The target is citrate lyase acyl carrier protein from Spirochaetota, possibly just one domain of it: MEFIKSEAGSLESSDCLVSVEPSENFILEIVSTVDKQFHELIINDIKSTIEKFKNQHGISELPLKVKIEDRGALSFALKARVMTALSRSIKR

The starting binder is a nanobody: DVQLVESGGGSVQAGGSLRLSCAASGRSISNAELAWFRQAPGKEREFVVAIIKSEGITSYADSVKGRFTISVDNAKDTVYLQMNSLKPEDTAVYYCAAKVKNPRTGESKDYWGLGTQVTVSS

A model of the two together, with the target as the first chain:
């Protein structure tokens, strides 16, 4: 399976920008403007979404760098942006 | 402990409008994160819109932005989805979802409705 560079979402207030690019190893980078007390919840939402994507496509090692720049996205929206960017990264 | 029941689905011609309702019972949804999702046959469930009304935050999927509007009536514990300029691609089962915090434990739980069918004919 080949991958290409992709994005979903925006840097607007209450949104997030998810950027995906090919990489030799899996790299997850998360930057969020919300209070630190919510960071673990955000990280768990992102990680669970990535695992769902891997399971859906039968991928054990993801050769991608995933960067999330969060400006306070809603949980349902955050997960959706991550899934969308990952899906867009699949070369057609 | 939270039950969500969708209604308002049906068949409509392309370009038409429908309004979906999602009635919540069990616990108040006034501070919850609320969402609509949809699932077309043979496809994965996809995000449509989410809202936290108490925070004034709403986020739409790109495919529905400008055509769909979410709203919440806290007095009735009801979430609405106004769908305008409908396209055949909008044909799906629409599900209401709520992320509700348990006041005793502080942990959040996601609740899902059973869905309502929307069919858009060309």
């Amino acid at each position: 399976m080949e991958f290409i560079k992709s994005e979903a979402g925006s840097l607007e207030s209450s949104d997030c920008l998810v950027s995906v690019e090919p990489s030799e190893n899996f790299i997850l980078e998360i930057v969020s403007t919300v209070d630190k007390q919510f960071h673990e919840l955000i990280i768990n939402d992102i990680k669970s979404t990535i695992e769902k994507f891997k399971n859906q496509h039968g991928i054990s090692e993801l050769p991608l760098k995933v960067k999330i720049e969060d400006r306070g996205a809603l949980s349902f929206a955050l997960k959706a942006r991550v899934m969308t960017a990952l899906s867009r990264s699949i070369k057609r | 402990d939270v039950q969500l029941v969708e209604s308002g689905g049906g068949s409509v011609q392309a370009g038409g409008s429908l309004r979906l309702s999602c009635a919540a019972s069990g616990r108040s949804i006034s501070n919850a994160e609320l969402a609509w999702f949809r699932q077309a046959p043979g496809k994965e469930r996809e995000f449509v819109v989410a809202i936290i009304k108490s925070e004034g935050i709403t986020s739409y999927a790109d495919s529905v932005k400008g055509r769909f509007t979410i709203s919440v009536d806290n007095a009735k514990d009801t979430v609405y989805l106004q769908m305008n300029s409908l396209k055949p691609e909008d044909t799906a089962v629409y599900y209401c979802a709520a992320k509700v915090k348990n006041p005793r434990t502080g942990e959040s739980k996601d609740y899902w409705g059973l869905g309502t069918q929307v069919t858009v004919s060309s």

The site centres on target Leu74, Ser75 and Phe76, where a loop runs into a helix. The nanobody's CDR2 loop covers the leucine, while CDR1, CDR3 and framework residues Phe37 and Phe47 gather around the phenylalanine. Target Lys79 and Arg81 add positive charge nearby.

Residues are numbered sequentially along each chain, without an antibody numbering scheme, and all substitutions are in the binder. The structures are computed rather than measured, so every effect on binding drawn from them is a prediction.

Q: Binder Glu33 lies against target Leu74, Ser75 and Phe76 and hydrogen-bonds to the backbone of the last two, while binder Ala50 touches the leucine. What does Glu33→Ile/Ala50→Thr do?

A: The variant is far less likely to bind, by the model, which finds no reliable placement for it. Isoleucine's side chain cannot make the glutamate's hydrogen bonds. That is a plausible cause, though the larger threonine may contribute.

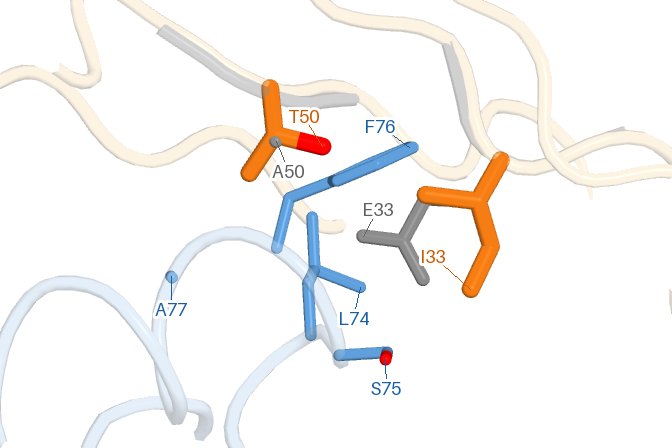
Glu33→Ile/Ala50→Thr is overlaid on the earlier pose, with old side chains in gray, new ones in orange and target Leu74, Ser75, Phe76 and Ala77 in blue. Dashes in these pictures mark polar contacts in a single prediction; a bond that most other predictions lack is treated as absent in the text.

Q: Glu33→Asn/Ile57→Ser keeps position 33 polar and also changes a CDR2 residue resting on target Ser14 and Leu74. How does it fare?

A: Predicted affinity falls sharply from the starting design, and no convincing complex emerges. Asparagine is shorter than glutamate and uncharged, while serine offers the target leucine little hydrophobic surface. Either loss could be responsible.

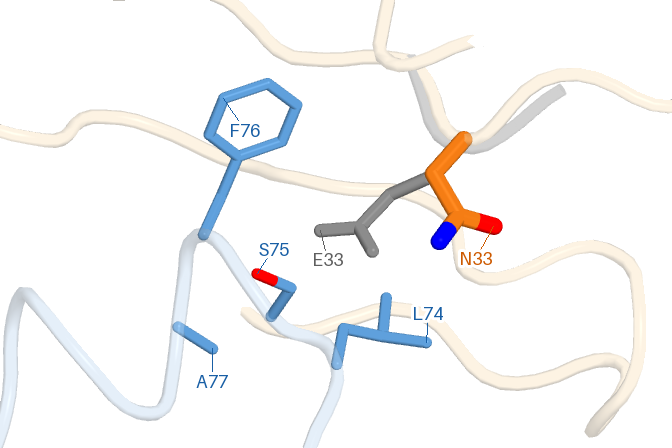
Glu33→Asn is shown on the earlier pose beside target Leu74, Ser75, Phe76 and Ala77.

Q: What about Val100→Leu/Lys109→Tyr, at two CDR3 positions that make no consistent contact with the target?

A: This is expected to be a much weaker binder than the start, with no dependable pose. The contacts do not explain why, although an altered CDR3 shape is one possibility.

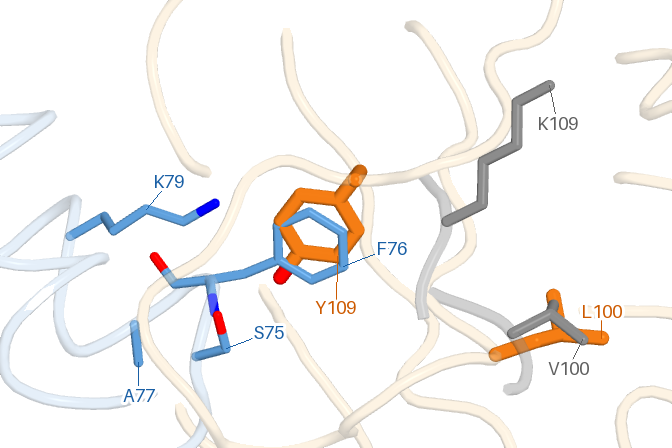
Val100→Leu/Lys109→Tyr appears on the earlier pose with target Ser75, Phe76, Ala77 and Lys79.

Q: Ile52, in CDR2, sits against target Leu74. What happens with Ile52→Met alone?

A: Predicted affinity rises, and this variant becomes the running best. Methionine touches the same leucine, so the gain comes without a new partner. Its unbranched, flexible side chain may simply fit that surface more comfortably.

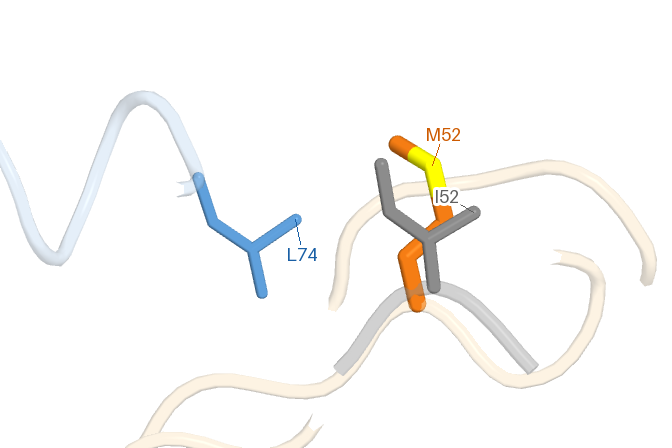
Ile52→Met is shown next to target Leu74.

Q: With Met52 carried forward, what comes of Glu33→Tyr/Asp110→Phe? Binder Glu33 bonds to the target backbone, and Asp110, in CDR3, touches target Phe76 and forms a salt bridge with target Lys79.

A: The modelled interface deteriorates severely, leaving the nanobody without a settled position. Two acidic side chains give way to bulky rings, which probably sacrifices polar contacts and may crowd the site as well.

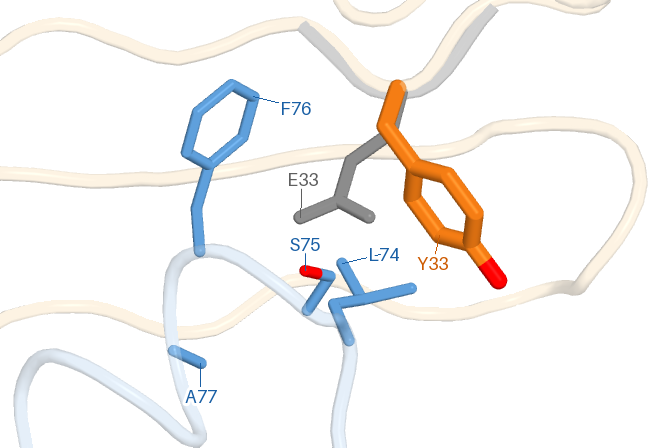
Glu33→Tyr is overlaid on the earlier pose near target Leu74, Ser75, Phe76 and Ala77.

Q: Glu33→Thr/Ile51→Tyr replaces the same glutamate along with a CDR2 residue that only grazes target Leu74. What is the effect?

A: The pair is expected to reduce affinity greatly against the running best, and yields no trustworthy pose. Threonine can hydrogen-bond but may not reach the target backbone. The tyrosine could separately disturb the way CDR2 folds.

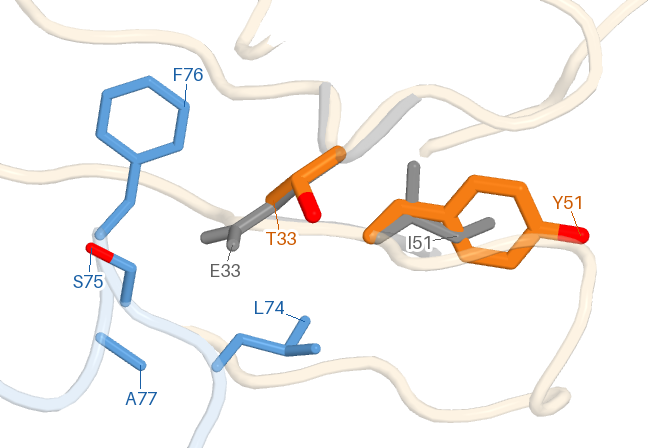
Glu33→Thr/Ile51→Tyr is drawn on the earlier pose with target Leu74, Ser75, Phe76 and Ala77.

Q: How does the site respond to Glu33→Lys/Asp110→Gln, which reverses the charge facing the target backbone and neutralizes the partner of target Lys79?

A: By the model, binding becomes much less likely, and no clear arrangement is found. Backbone NH groups need hydrogen-bond acceptors, which a lysine side chain cannot supply. Extra positive charge may also be unwelcome near target Lys79, which already has binder Lys99 close by.

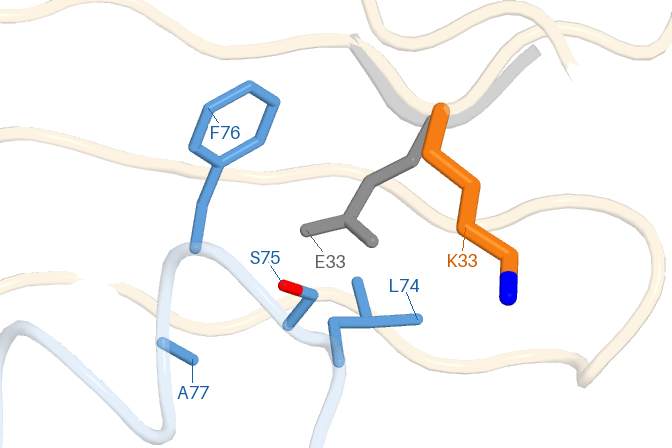
Glu33→Lys is placed on the earlier pose beside target Leu74, Ser75, Phe76 and Ala77.

Q: Ala97, at the base of CDR3, touches target Phe76, as binder Glu33 does. What follows from Glu33→Tyr/Ala97→Ile?

A: Predicted affinity falls far below that of the running best, and the pose is uncertain. Losing the glutamate's hydrogen bonds is again a candidate explanation, but this pair alone cannot separate it from the added bulk at position 97.

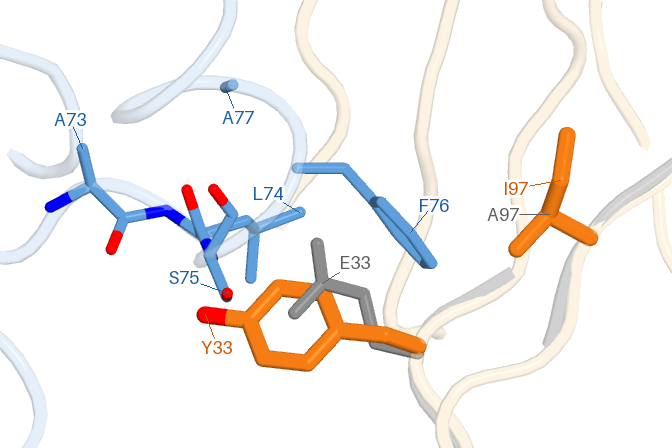
Glu33→Tyr/Ala97→Ile is overlaid on the earlier pose along target Ala73 through Ala77.

Q: Ser59, in CDR2, hydrogen-bonds to target Arg81 in the starting design, but in the running best it only brushes target Ser14, Ala77 and Arg81. What does Ser59→Ile bring?

A: The variant is expected to be a weaker binder. Isoleucine now rests against target Asp15, and elsewhere a hydrogen bond between binder Glu44 and target Gln56 disappears. A hydrocarbon beside a carboxylate may displace water without offering anything in return, so a new contact need not be a useful one.

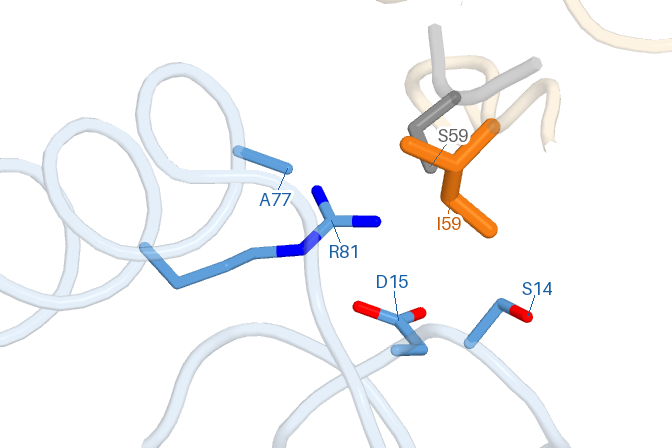
Ser59→Ile is shown among target Ser14, Asp15, Ala77 and Arg81.

Q: Binder Ala50 now lightly touches target Leu74 and Phe76, and binder Ala97 sits against the latter. What if both grow, as in Ala50→Phe/Ala97→Ile?

A: The modelled interface deteriorates badly, and the nanobody cannot be placed with confidence. Enlarging both side chains, one of them to a full ring, may leave too little room for the target's phenylalanine.

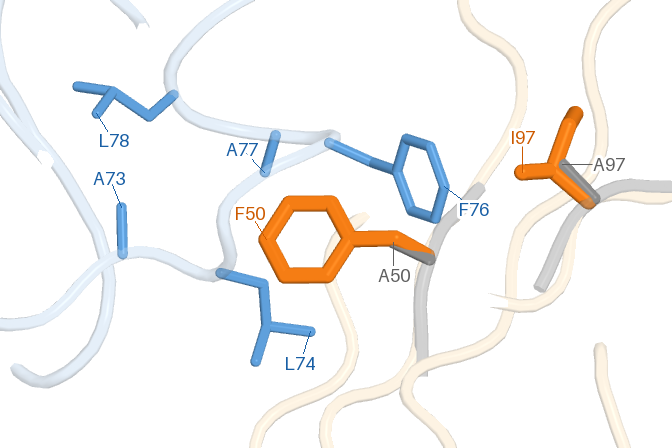
Ala50→Phe/Ala97→Ile appears on the earlier pose with target Ala73, Leu74, Phe76, Ala77 and Leu78.

Q: Ile51→Phe/Asp110→Asn changes a marginal contact with target Leu74 and the residue that pairs with target Lys79. Where does that leave the design?

A: It is much less likely to bind than the running best, by the model, and has no well-defined pose. Asparagine keeps roughly the shape of aspartate but cannot form the salt bridge. Charge may therefore matter, though a ring at position 51 is also a suspect.

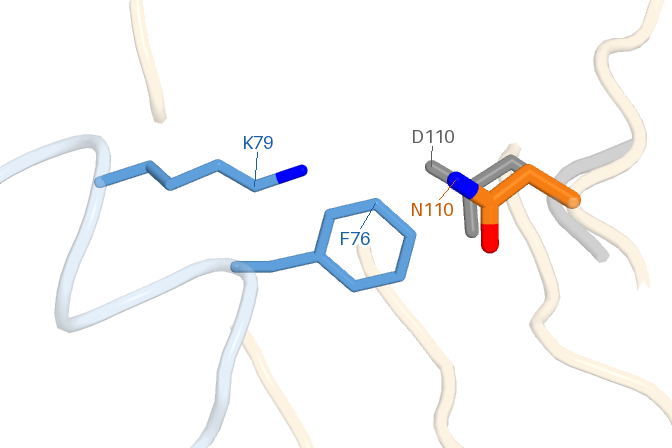
Asp110→Asn is drawn on the earlier pose beside target Phe76 and Lys79.

Q: Glu55, in CDR2, has no lasting contact with the target, while binder Ala97 touches target Phe76. What does Glu55→Arg/Ala97→Ile do?

A: It is expected to enhance affinity, and both substitutions join Met52 in the running best. Arg55 hydrogen-bonds to the backbone of target Gly72, and binder Ile97 and Ala50 both press against target Phe76. The bond from binder Glu44 to target Gln56 is lost here too, so it seems dispensable.

Arginine's reach and a snugger pocket could each help, and neither is tested alone. Since isoleucine can be accommodated at 97, its earlier companions Tyr33 and Phe50 look the likelier sources of trouble.

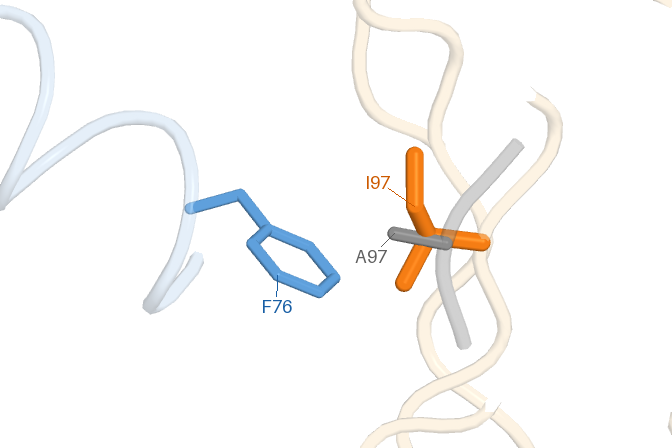
Ala97→Ile is shown against target Phe76.

Q: Thr58, also in CDR2, makes no regular contact with the target. How does Thr58→Ile compare with the new running best?

A: Predicted affinity falls, and threonine stays. Isoleucine does not engage the target either, so the contacts offer no explanation. The hydroxyl may serve the nanobody's own structure or hydration.

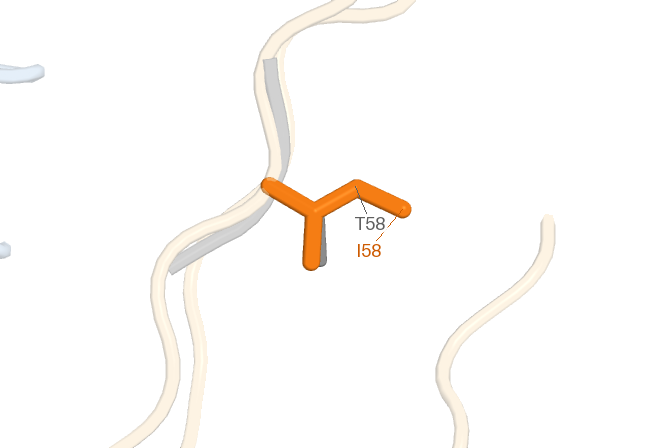
Thr58→Ile is shown with no target residue near enough to draw.

Q: Binder Ile57 lies on target Ser14 and Leu74, and Lys101, in CDR3, has no stable target partner. What comes of the conservative pair Ile57→Val/Lys101→Arg?

A: The modelled interface improves, and both substitutions are carried forward. Valine keeps the same two partners, arginine skims target Phe38 and Leu41, and binder Ala50 eases away from target Phe76. Unlike the serine tried earlier, valine preserves a branched hydrophobic surface. Still, these small contact changes do not reveal which substitution supplies the gain.

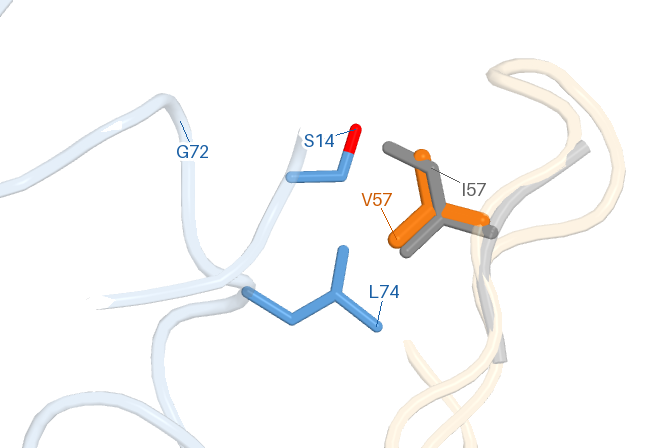
Ile57→Val is shown with target Ser14, Gly72 and Leu74.

Q: Glu33→Asp/Ala50→His shortens the acid that bonds to the target backbone and enlarges a residue just grazing target Leu74 and Phe76. What is the result?

A: The variant is expected to be a far weaker binder than the running best, with no credible complex. Aspartate keeps the charge but may fall short of the backbone. Histidine could equally be too large, since every variant that enlarges position 50 fares poorly.

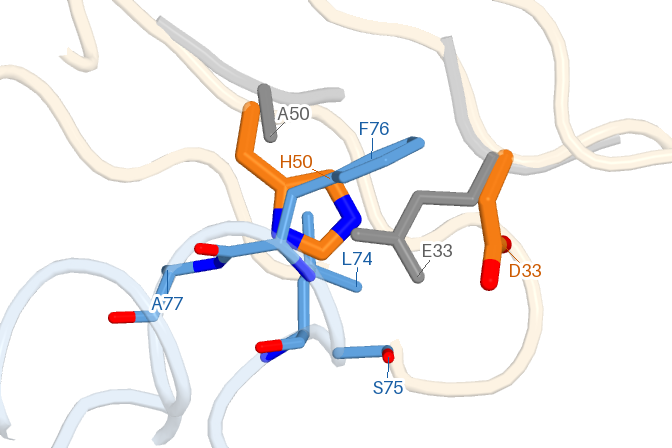
Glu33→Asp/Ala50→His is overlaid on the earlier pose near target Leu74, Ser75, Phe76 and Ala77.

Q: Ala35, in CDR1, touches target Phe76. What happens when Ala35→Ser adds a single hydroxyl?

A: Predicted affinity falls steeply, so alanine is retained. The nanobody shifts, Ser35 makes only glancing contact with target Leu74, and the backbone of binder Tyr60 loses its hydrogen bond to target Arg81. This substitution stands alone, and it suggests that the pocket for target Phe76 tolerates a polar group poorly at this spot.

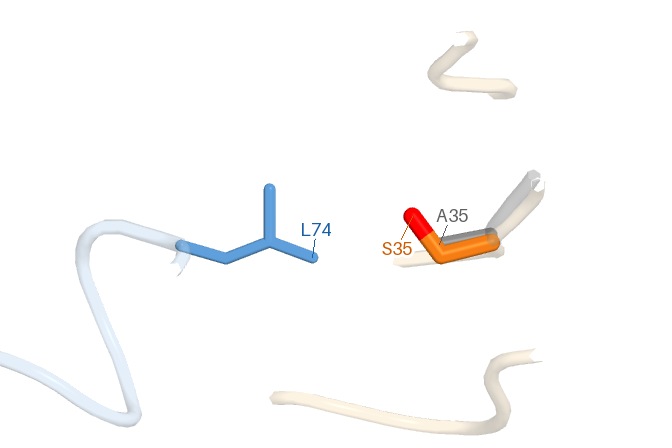
Ala35→Ser is shown near target Leu74, with the old binder overlaid on the new pose.

The best design overall carries Ile52→Met/Glu55→Arg/Ile57→Val/Ala97→Ile/Lys101→Arg. Its interface is modelled with confidence, and it is expected to be a much stronger binder than the start.

Its sequence is: DVQLVESGGGSVQAGGSLRLSCAASGRSISNAELAWFRQAPGKEREFVVAIMKSRGVTSYADSVKGRFTISVDNAKDTVYLQMNSLKPEDTAVYYCIAKVRNPRTGESKDYWGLGTQVTVSS

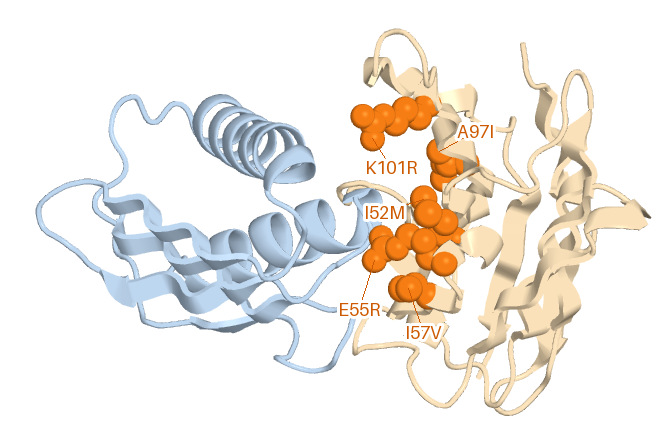
The final complex shows the target in pale blue and the binder in pale orange, with side chains that differ from the start as orange spheres.

Against this target, the predictions favor a close, mostly hydrophobic pocket for its Phe76. Binder Ala35, Phe37, Phe47 and Ile97 supply the nonpolar lining, with Lys99 and Asp110 also touching that residue. Target Leu74 suits a flexible methionine at binder position 52 and a compact hydrophobic side chain, such as valine, at 57.

The favored polar contacts start with binder Glu33, which bonds to the backbone of target Ser75 and Phe76. Every variant replacing it is predicted to bind far more weakly, although each also carries a second substitution. Around this core, binder Arg55 reaches the backbone of target Gly72, the backbone of binder Tyr60 bonds to target Arg81, and binder Asp62 forms a salt bridge with target Arg88.

The predictions argue directly against serine at binder position 35 and isoleucine at 58 or 59. On the less certain evidence of paired substitutions, they also discourage enlarging Ala50, putting rings at 51, combining Leu100 with Tyr109, and replacing Asp110, even though its salt bridge is absent from the final model. They favor keeping the glutamate at 33 and the alanines at 35 and 50, while adjusting the hydrophobic fit around the target's leucine and phenylalanine.